Scientist: A binder at this site has to cover hydrophobic side chains on a helix and a strand while satisfying that strand's backbone hydrogen bonds. The target is a DUF1257 domain-containing protein from Cyanobacteriota.

Target sequence: MSHLSILPTVFTRLDLLETALGLEGFDVIRHGVLPDFGRAPRSVDLLALRDGSRPMGWCIDDQGVIRLHGDLQRIPGLSSRLQRLSRRYALLSAIDSLQSLDLPTAEFSIGQC

Starting minibinder: PSVEELAEKVKSYMPDDDKEDFDDFMESLKELARLGAPVKLTVRVDKGGSPKAQELIKLIVELFKKFFKNN

Backbone model:
């Protein structure tokens, strides 16, 4: 018996989330379809796939909040995966914001140790 | 000085257009620090920067150190 759940996130940028998911080893499909057993499949903005794991769907709403959709109770280590994803996303966001600044006489870069 | 005091001083050197991007950068640094992410800052400085530009660079480095002490 499968139950699709919805989890709000602090993510607001699909482009950064897509990149972060890729770096964490997911195959990512834009405008994908998330299966919903016994119900109509659900269209999602990003579909994240990995062998041996149930798919995850990510949808951004009209307020810019990204929500996670999936059979979340059946994804082992979801909390750890979301924590690593959040760290990756935050790093990409920091890099993007830093690159947007027009700082005189210096180039700053931030990376993983 | 506090993170807030440093951040305000950094922004005082910035045009209004950059202040929003700097606030986003600050929020991302706070999140990285909260998550315990091992990050480093690399700075490449062009020779001959004004004293004002040199001070801005120092402030940004000091601010980064406040988030990632012992890095």
């Amino acid at each position: 018996m499968s139950h699709l759940s919805i989890l709000p996130t602090v993510f607001t940028r699909l482009d950064l989330l897509e990149t972060a998911l890729g770096l964490e080893g997911f195959d990512v499909i834009r405008h994908g379809v998330l299966p919903d057993f016994g119900r109509a499949p659900r269209s999602v903005d990003l579909l994240a796939l990995r062998d041996g794991s149930r798919p995850m769907g990510w949808c951004i709403d009209d307020q810019g909040v990204i929500r996670l959709h999936g059979d979340l109770q059946r994804i082992p280590g979801l909390s750890s995966r979301l924590q690593r994803l959040s760290r990756r996303y935050a790093l990409l966001s920091a890099i993007d914001s830093l690159q947007s600044l027009d700082l005189p006489t210096a180039e700053f870069s931030i990376g993983q140790c | 000085p506090s993170v807030e005091e440093l951040a305000e001083k950094v922004k005082s050197y910035m045009p209004d257009d950059d202040k929003e991007d700097f606030d986003d950068f600050m929020e991302s640094l706070k999140e990285l620090a909260r998550l315990g992410a091992p990050v480093k800052l690399t700075v490449r400085v062009d020779k001959g920067g004004s004293p004002k530009a040199q001070e801005l660079i120092k402030l940004i480095v000091e601010l980064f150190k406040k988030f990632f002490k012992n890095n």

Colleague: Every structure and binding outcome here is a computational prediction, with no assay behind it. The binder's second helix lies along the target helix, its strand pairs with the target strand, and its third helix reaches target F108 and I110. Each round starts from the template, the best design so far.

Scientist: Binder M26, in the second helix, has no lasting target contact. Assess whether M26V damages binding.

Colleague: It doesn't; predicted binding improves, and M26V joins the template. Valine makes no lasting contact either, while binder D21 loses target L101 and binder A53 loses target P104. The contacts don't explain the gain.

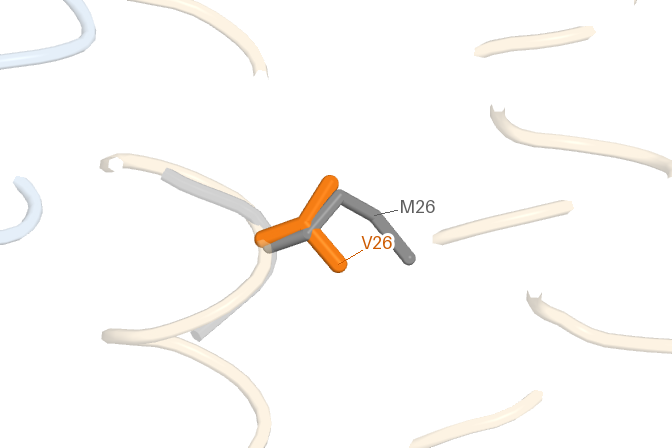
M26V, with the old side chain gray and the new orange; target residues, otherwise blue, are too distant to appear. Dashes in these pictures mark polar contacts in a single prediction; the discussion ignores those that don't recur across predictions.

Scientist: Binder A37, in the loop before the strand, touches target R87. Judge A37V: does binding drop?

Colleague: No, it is predicted to climb, so A37V is kept. Valine reaches target Q112 as well as R87. Binder L35 gains a backbone hydrogen bond to target R87 and binder V39 meets target G111, though binder I60 loses target L103. The larger side chain probably fills space between the target's helix and strand.

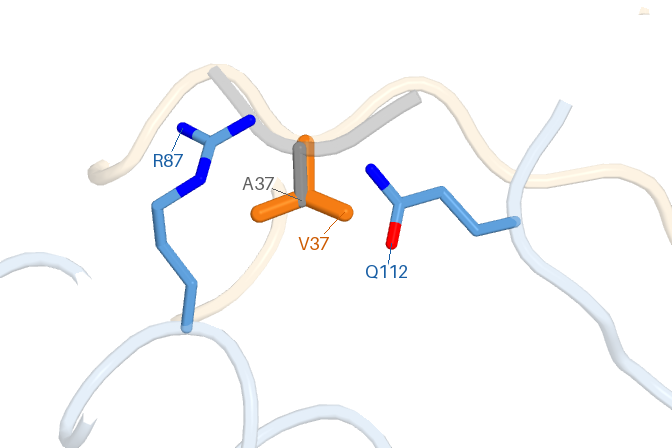
A37V beside target R87 and Q112.

Scientist: In the binder strand, V43 rests against target F108. Does V43A bind more tightly or more loosely than the template?

Colleague: Neither; modelled binding is about the same, and valine stays. Alanine still reaches F108, suggesting that the extra methyl groups add little.

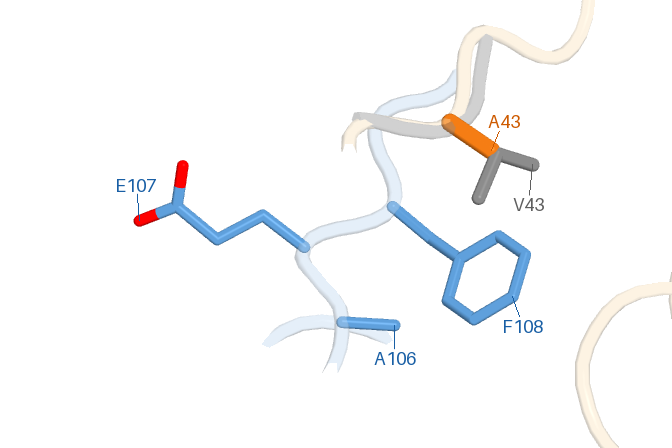
V43A with target A106, E107 and F108.

Scientist: Binder T42 pairs its backbone with that of target S109. Tell me whether T42Y affects binding.

Colleague: It doesn't appear to in the predictions, so the template stands. Tyrosine keeps the same hydrogen bond, and a bond between backbones plausibly depends little on the side chain.

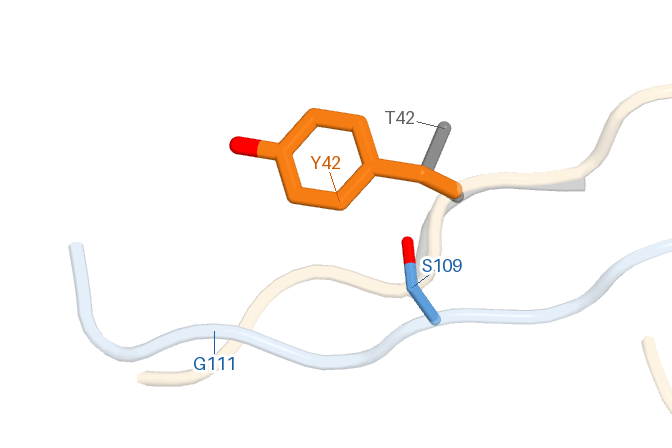
T42Y with target S109 and G111.

Scientist: Binder D18, in the second helix, touches target L101 and hydrogen-bonds to the backbone of target D102. Assess whether D18E damages binding.

Colleague: It does; predicted binding suffers, and aspartate stays. Glutamate keeps the hydrogen bond but trades contact with L101 for contact with D102. Its extra length brings negative charges close together, which probably costs more than that contact returns.

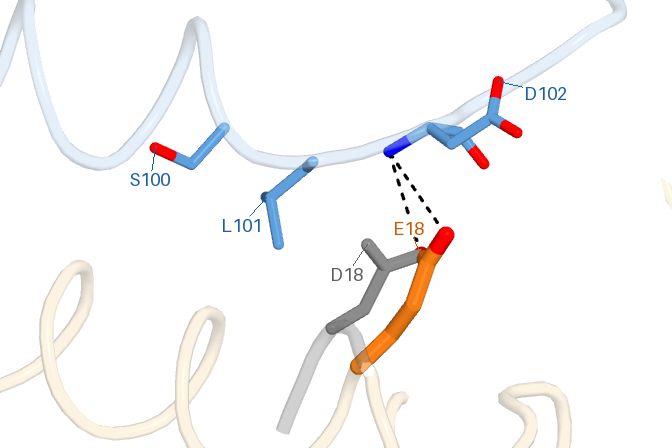
D18E near target S100, L101 and D102.

Scientist: Binder L41 extends from the strand to target F108. Judge L41V: does binding drop?

Colleague: Yes, computed binding drops, so leucine remains. Valine loses F108 and only grazes target S109 and I110. Binder F25 also shifts its contacts, and binder M14 loses target L101. Valine suits strands, but seems too short for this space.

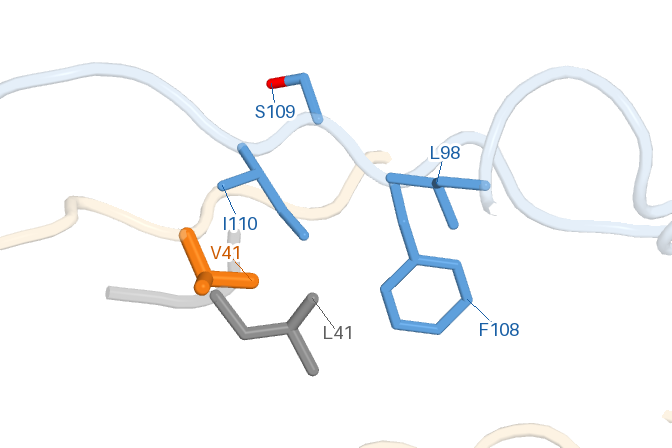
L41V with target L98, F108, S109 and I110.

Scientist: Back to binder D18, against target L101 and bonded to the D102 backbone. Does D18I bind more tightly or more loosely than the template?

Colleague: More loosely, by prediction, so it is dropped. Isoleucine's side chain cannot make the hydrogen bond and only brushes target L101 and L103. Taken with glutamate, this suggests that the target loop suits a short hydrogen-bond acceptor here.

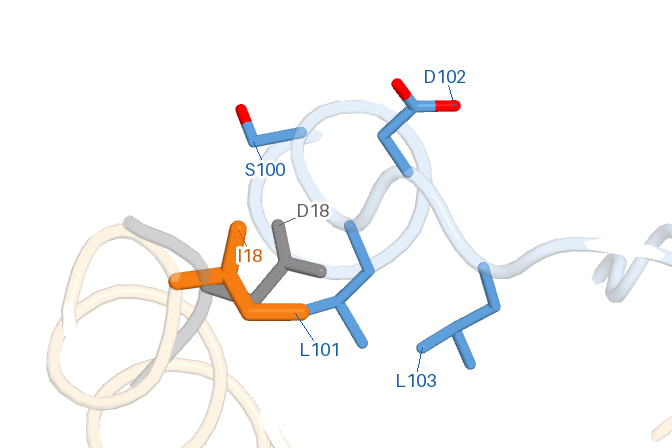
D18I near target S100, L101, D102 and L103.

Scientist: Binder I60, in the third helix, leans on target F108. Tell me whether I60R affects binding.

Colleague: It seems to: predicted binding weakens greatly, and isoleucine stays. The variant has no reliable bound arrangement, so its contacts are unknown. A likely problem is burying a long, charged side chain among hydrophobic ones.

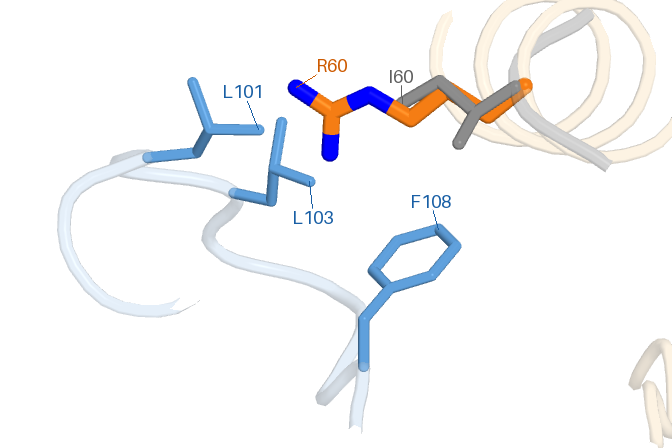
I60R laid onto the earlier design's pose, with target L101, L103 and F108.

Scientist: Binder L41 also meets target F108. Assess whether L41R damages binding.

Colleague: It does; modelled binding suffers badly, and the template stands. This variant cannot be placed on the target with confidence either. Arginine has the length valine lacks, but its charge probably fits poorly in this nonpolar space.

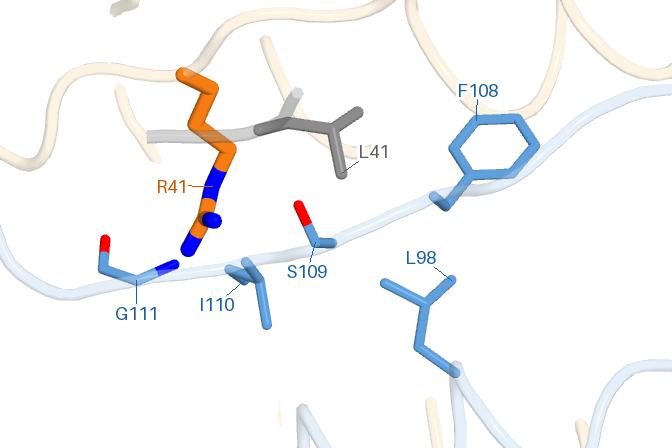
L41R laid onto the earlier design's pose, with target L98, F108 and I110.

Scientist: Binder F25, in the second helix, sits against A94 and L98 of the target helix. Judge F25M: does binding drop?

Colleague: Yes, it is predicted to drop sharply, so phenylalanine remains. Methionine keeps L98 and reaches target S97 and L101 but loses A94, while binder V39 loses target G111. Hydrophobicity alone seems insufficient; a flexible chain may not fill the space as a broad, rigid ring does.

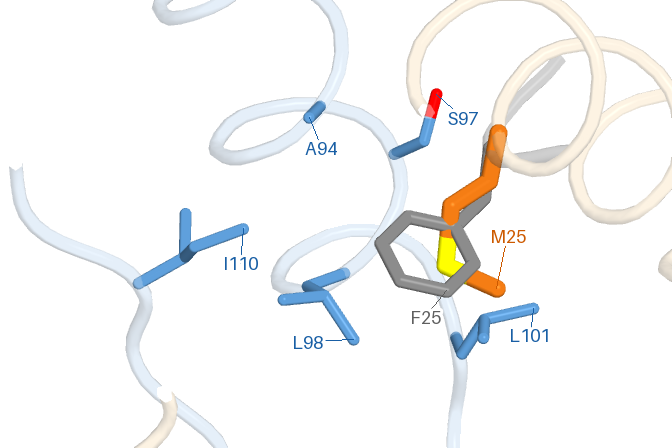
F25M with target A94, S97, L98, L101 and I110.

Scientist: Binder K40 pairs backbone to backbone with target G111. Does K40Y bind more tightly or more loosely than the template?

Colleague: Neither; it is expected to bind about as well, and lysine stays. Tyrosine preserves the pairing and also lies against target G111, Q112 and C113. Added contact at this end of the target apparently brings little benefit.

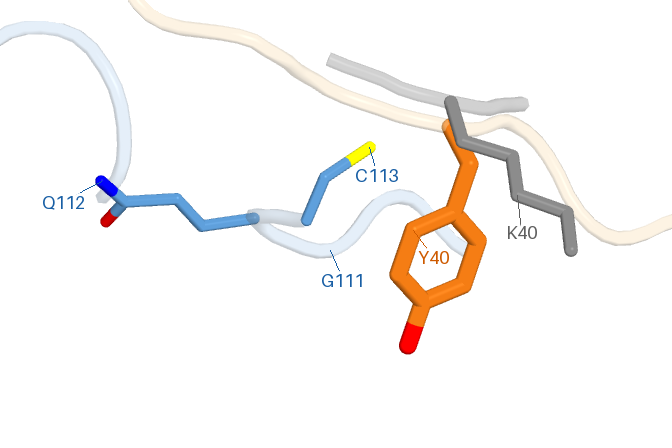
K40Y beside target G111, Q112 and C113.

Scientist: Binder V39, early in the strand, contacts target I110 and G111. Tell me whether V39S affects binding.

Colleague: It seems to: computed binding weakens greatly, so valine is retained. Serine only skims target L91 and the stretch from I110 to C113. A small polar side chain probably leaves this hydrophobic patch poorly covered.

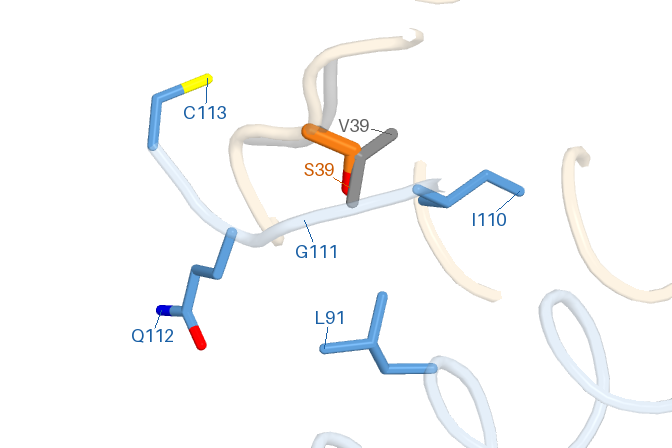
V39S with target L91 and I110 through C113.

Scientist: Binder D21, in the second helix, touches target S100. Assess whether D21P damages binding.

Colleague: It doesn't; predicted binding improves, and D21P enters the template. Proline still touches S100, and binder F64 loses target I110, so the contacts offer no clear explanation. Removing a charge from an acidic stretch of the binder, or restricting the backbone early in the helix, might help.

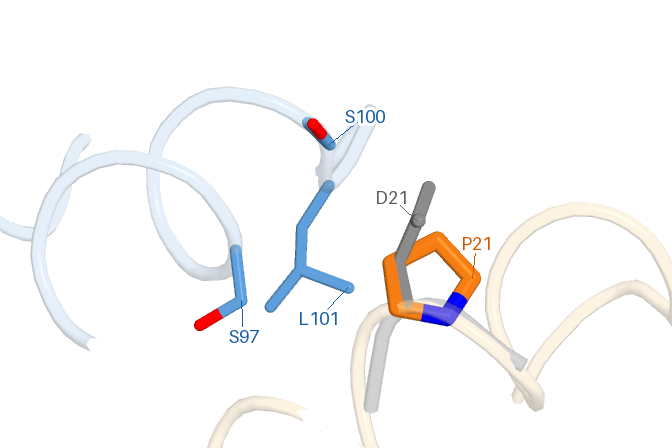
D21P near target S97, S100 and L101.

Scientist: Take binder L41 again, against target F108. Judge L41P: does binding drop?

Colleague: Yes, predicted binding drops steeply, and leucine stays. Proline loses F108 and scarcely reaches target S109 and I110. Binder V39 loses target G111, and binder F25 loses its backbone hydrogen bond to target S97. Proline probably distorts the strand and, like valine and arginine, fails to supply leucine's nonpolar reach.

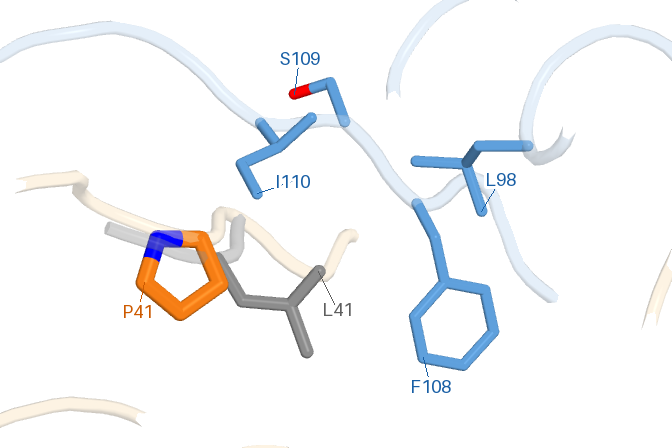
L41P with target L98, F108, S109 and I110.

Scientist: Binder I57, in the third helix, contacts target A106 and F108. Does I57V bind more tightly or more loosely than the template?

Colleague: Neither; modelled binding is similar, and the template is unchanged. Valine gives up A106 but keeps F108, suggesting that the A106 contact is dispensable.

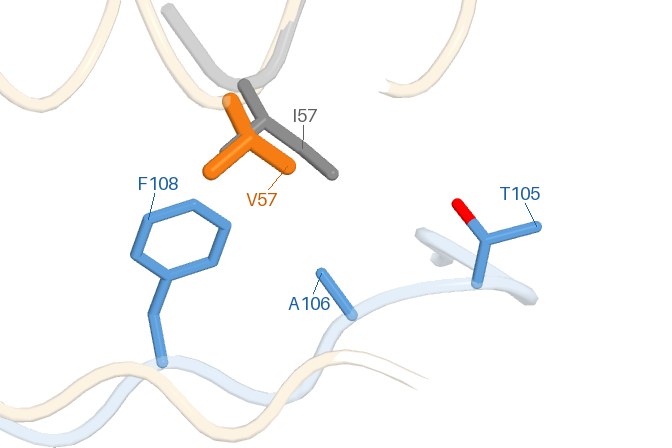
I57V with target T105, A106 and F108.

Scientist: Binder L35, late in the second helix, lies against target S86 and R87, with a backbone hydrogen bond to R87. Tell me whether L35G affects binding.

Colleague: It seems to: predicted binding becomes far weaker, so leucine remains. Glycine hardly meets R87, and the hydrogen bond disappears, as does that between binder F25 and target S97. Binder V39 also loses target G111. Glycine removes packing surface and may loosen the end of the helix.

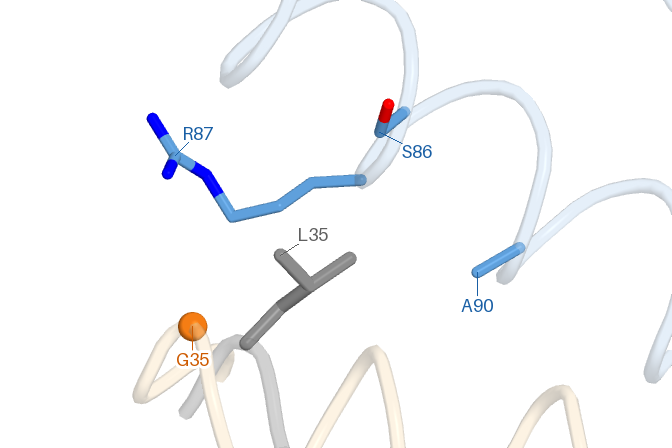
L35G beside target S86, R87 and A90.

Scientist: Which design is best overall?

Colleague: The one carrying the replacements D21P+M26V+A37V. It is predicted to bind far better than the start, with a confidently modelled interface.

Final sequence: PSVEELAEKVKSYMPDDDKEPFDDFVESLKELARLGVPVKLTVRVDKGGSPKAQELIKLIVELFKKFFKNN

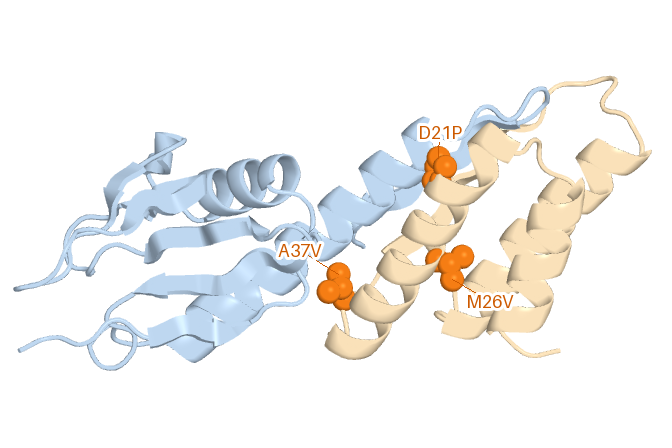
The final complex, with the target pale blue, the binder pale orange and side chains that differ from the start as orange spheres.

Scientist: What does this target want from a binder?

Colleague: The predictions favor well-fitted hydrophobic side chains around a paired strand. On the binder, that means an aromatic F25 against target A94 and L98, L35 against target S86 and R87, V39 against target I110, and L41 and I60 against target F108. They also favor the short acceptor of binder D18 at the target D102 backbone, and binder V37 between target R87 and Q112. Binder P21 and V26 help for less certain reasons, while binder positions 40, 42, 43 and 57 tolerate the replacements tried without gaining from them.

On these predictions, avoid arginine facing target F108, proline in the middle of the binder strand, a longer acid beside target D102, and the loss of the ring at binder 25 or of nonpolar bulk at binder 35, 39 and 41.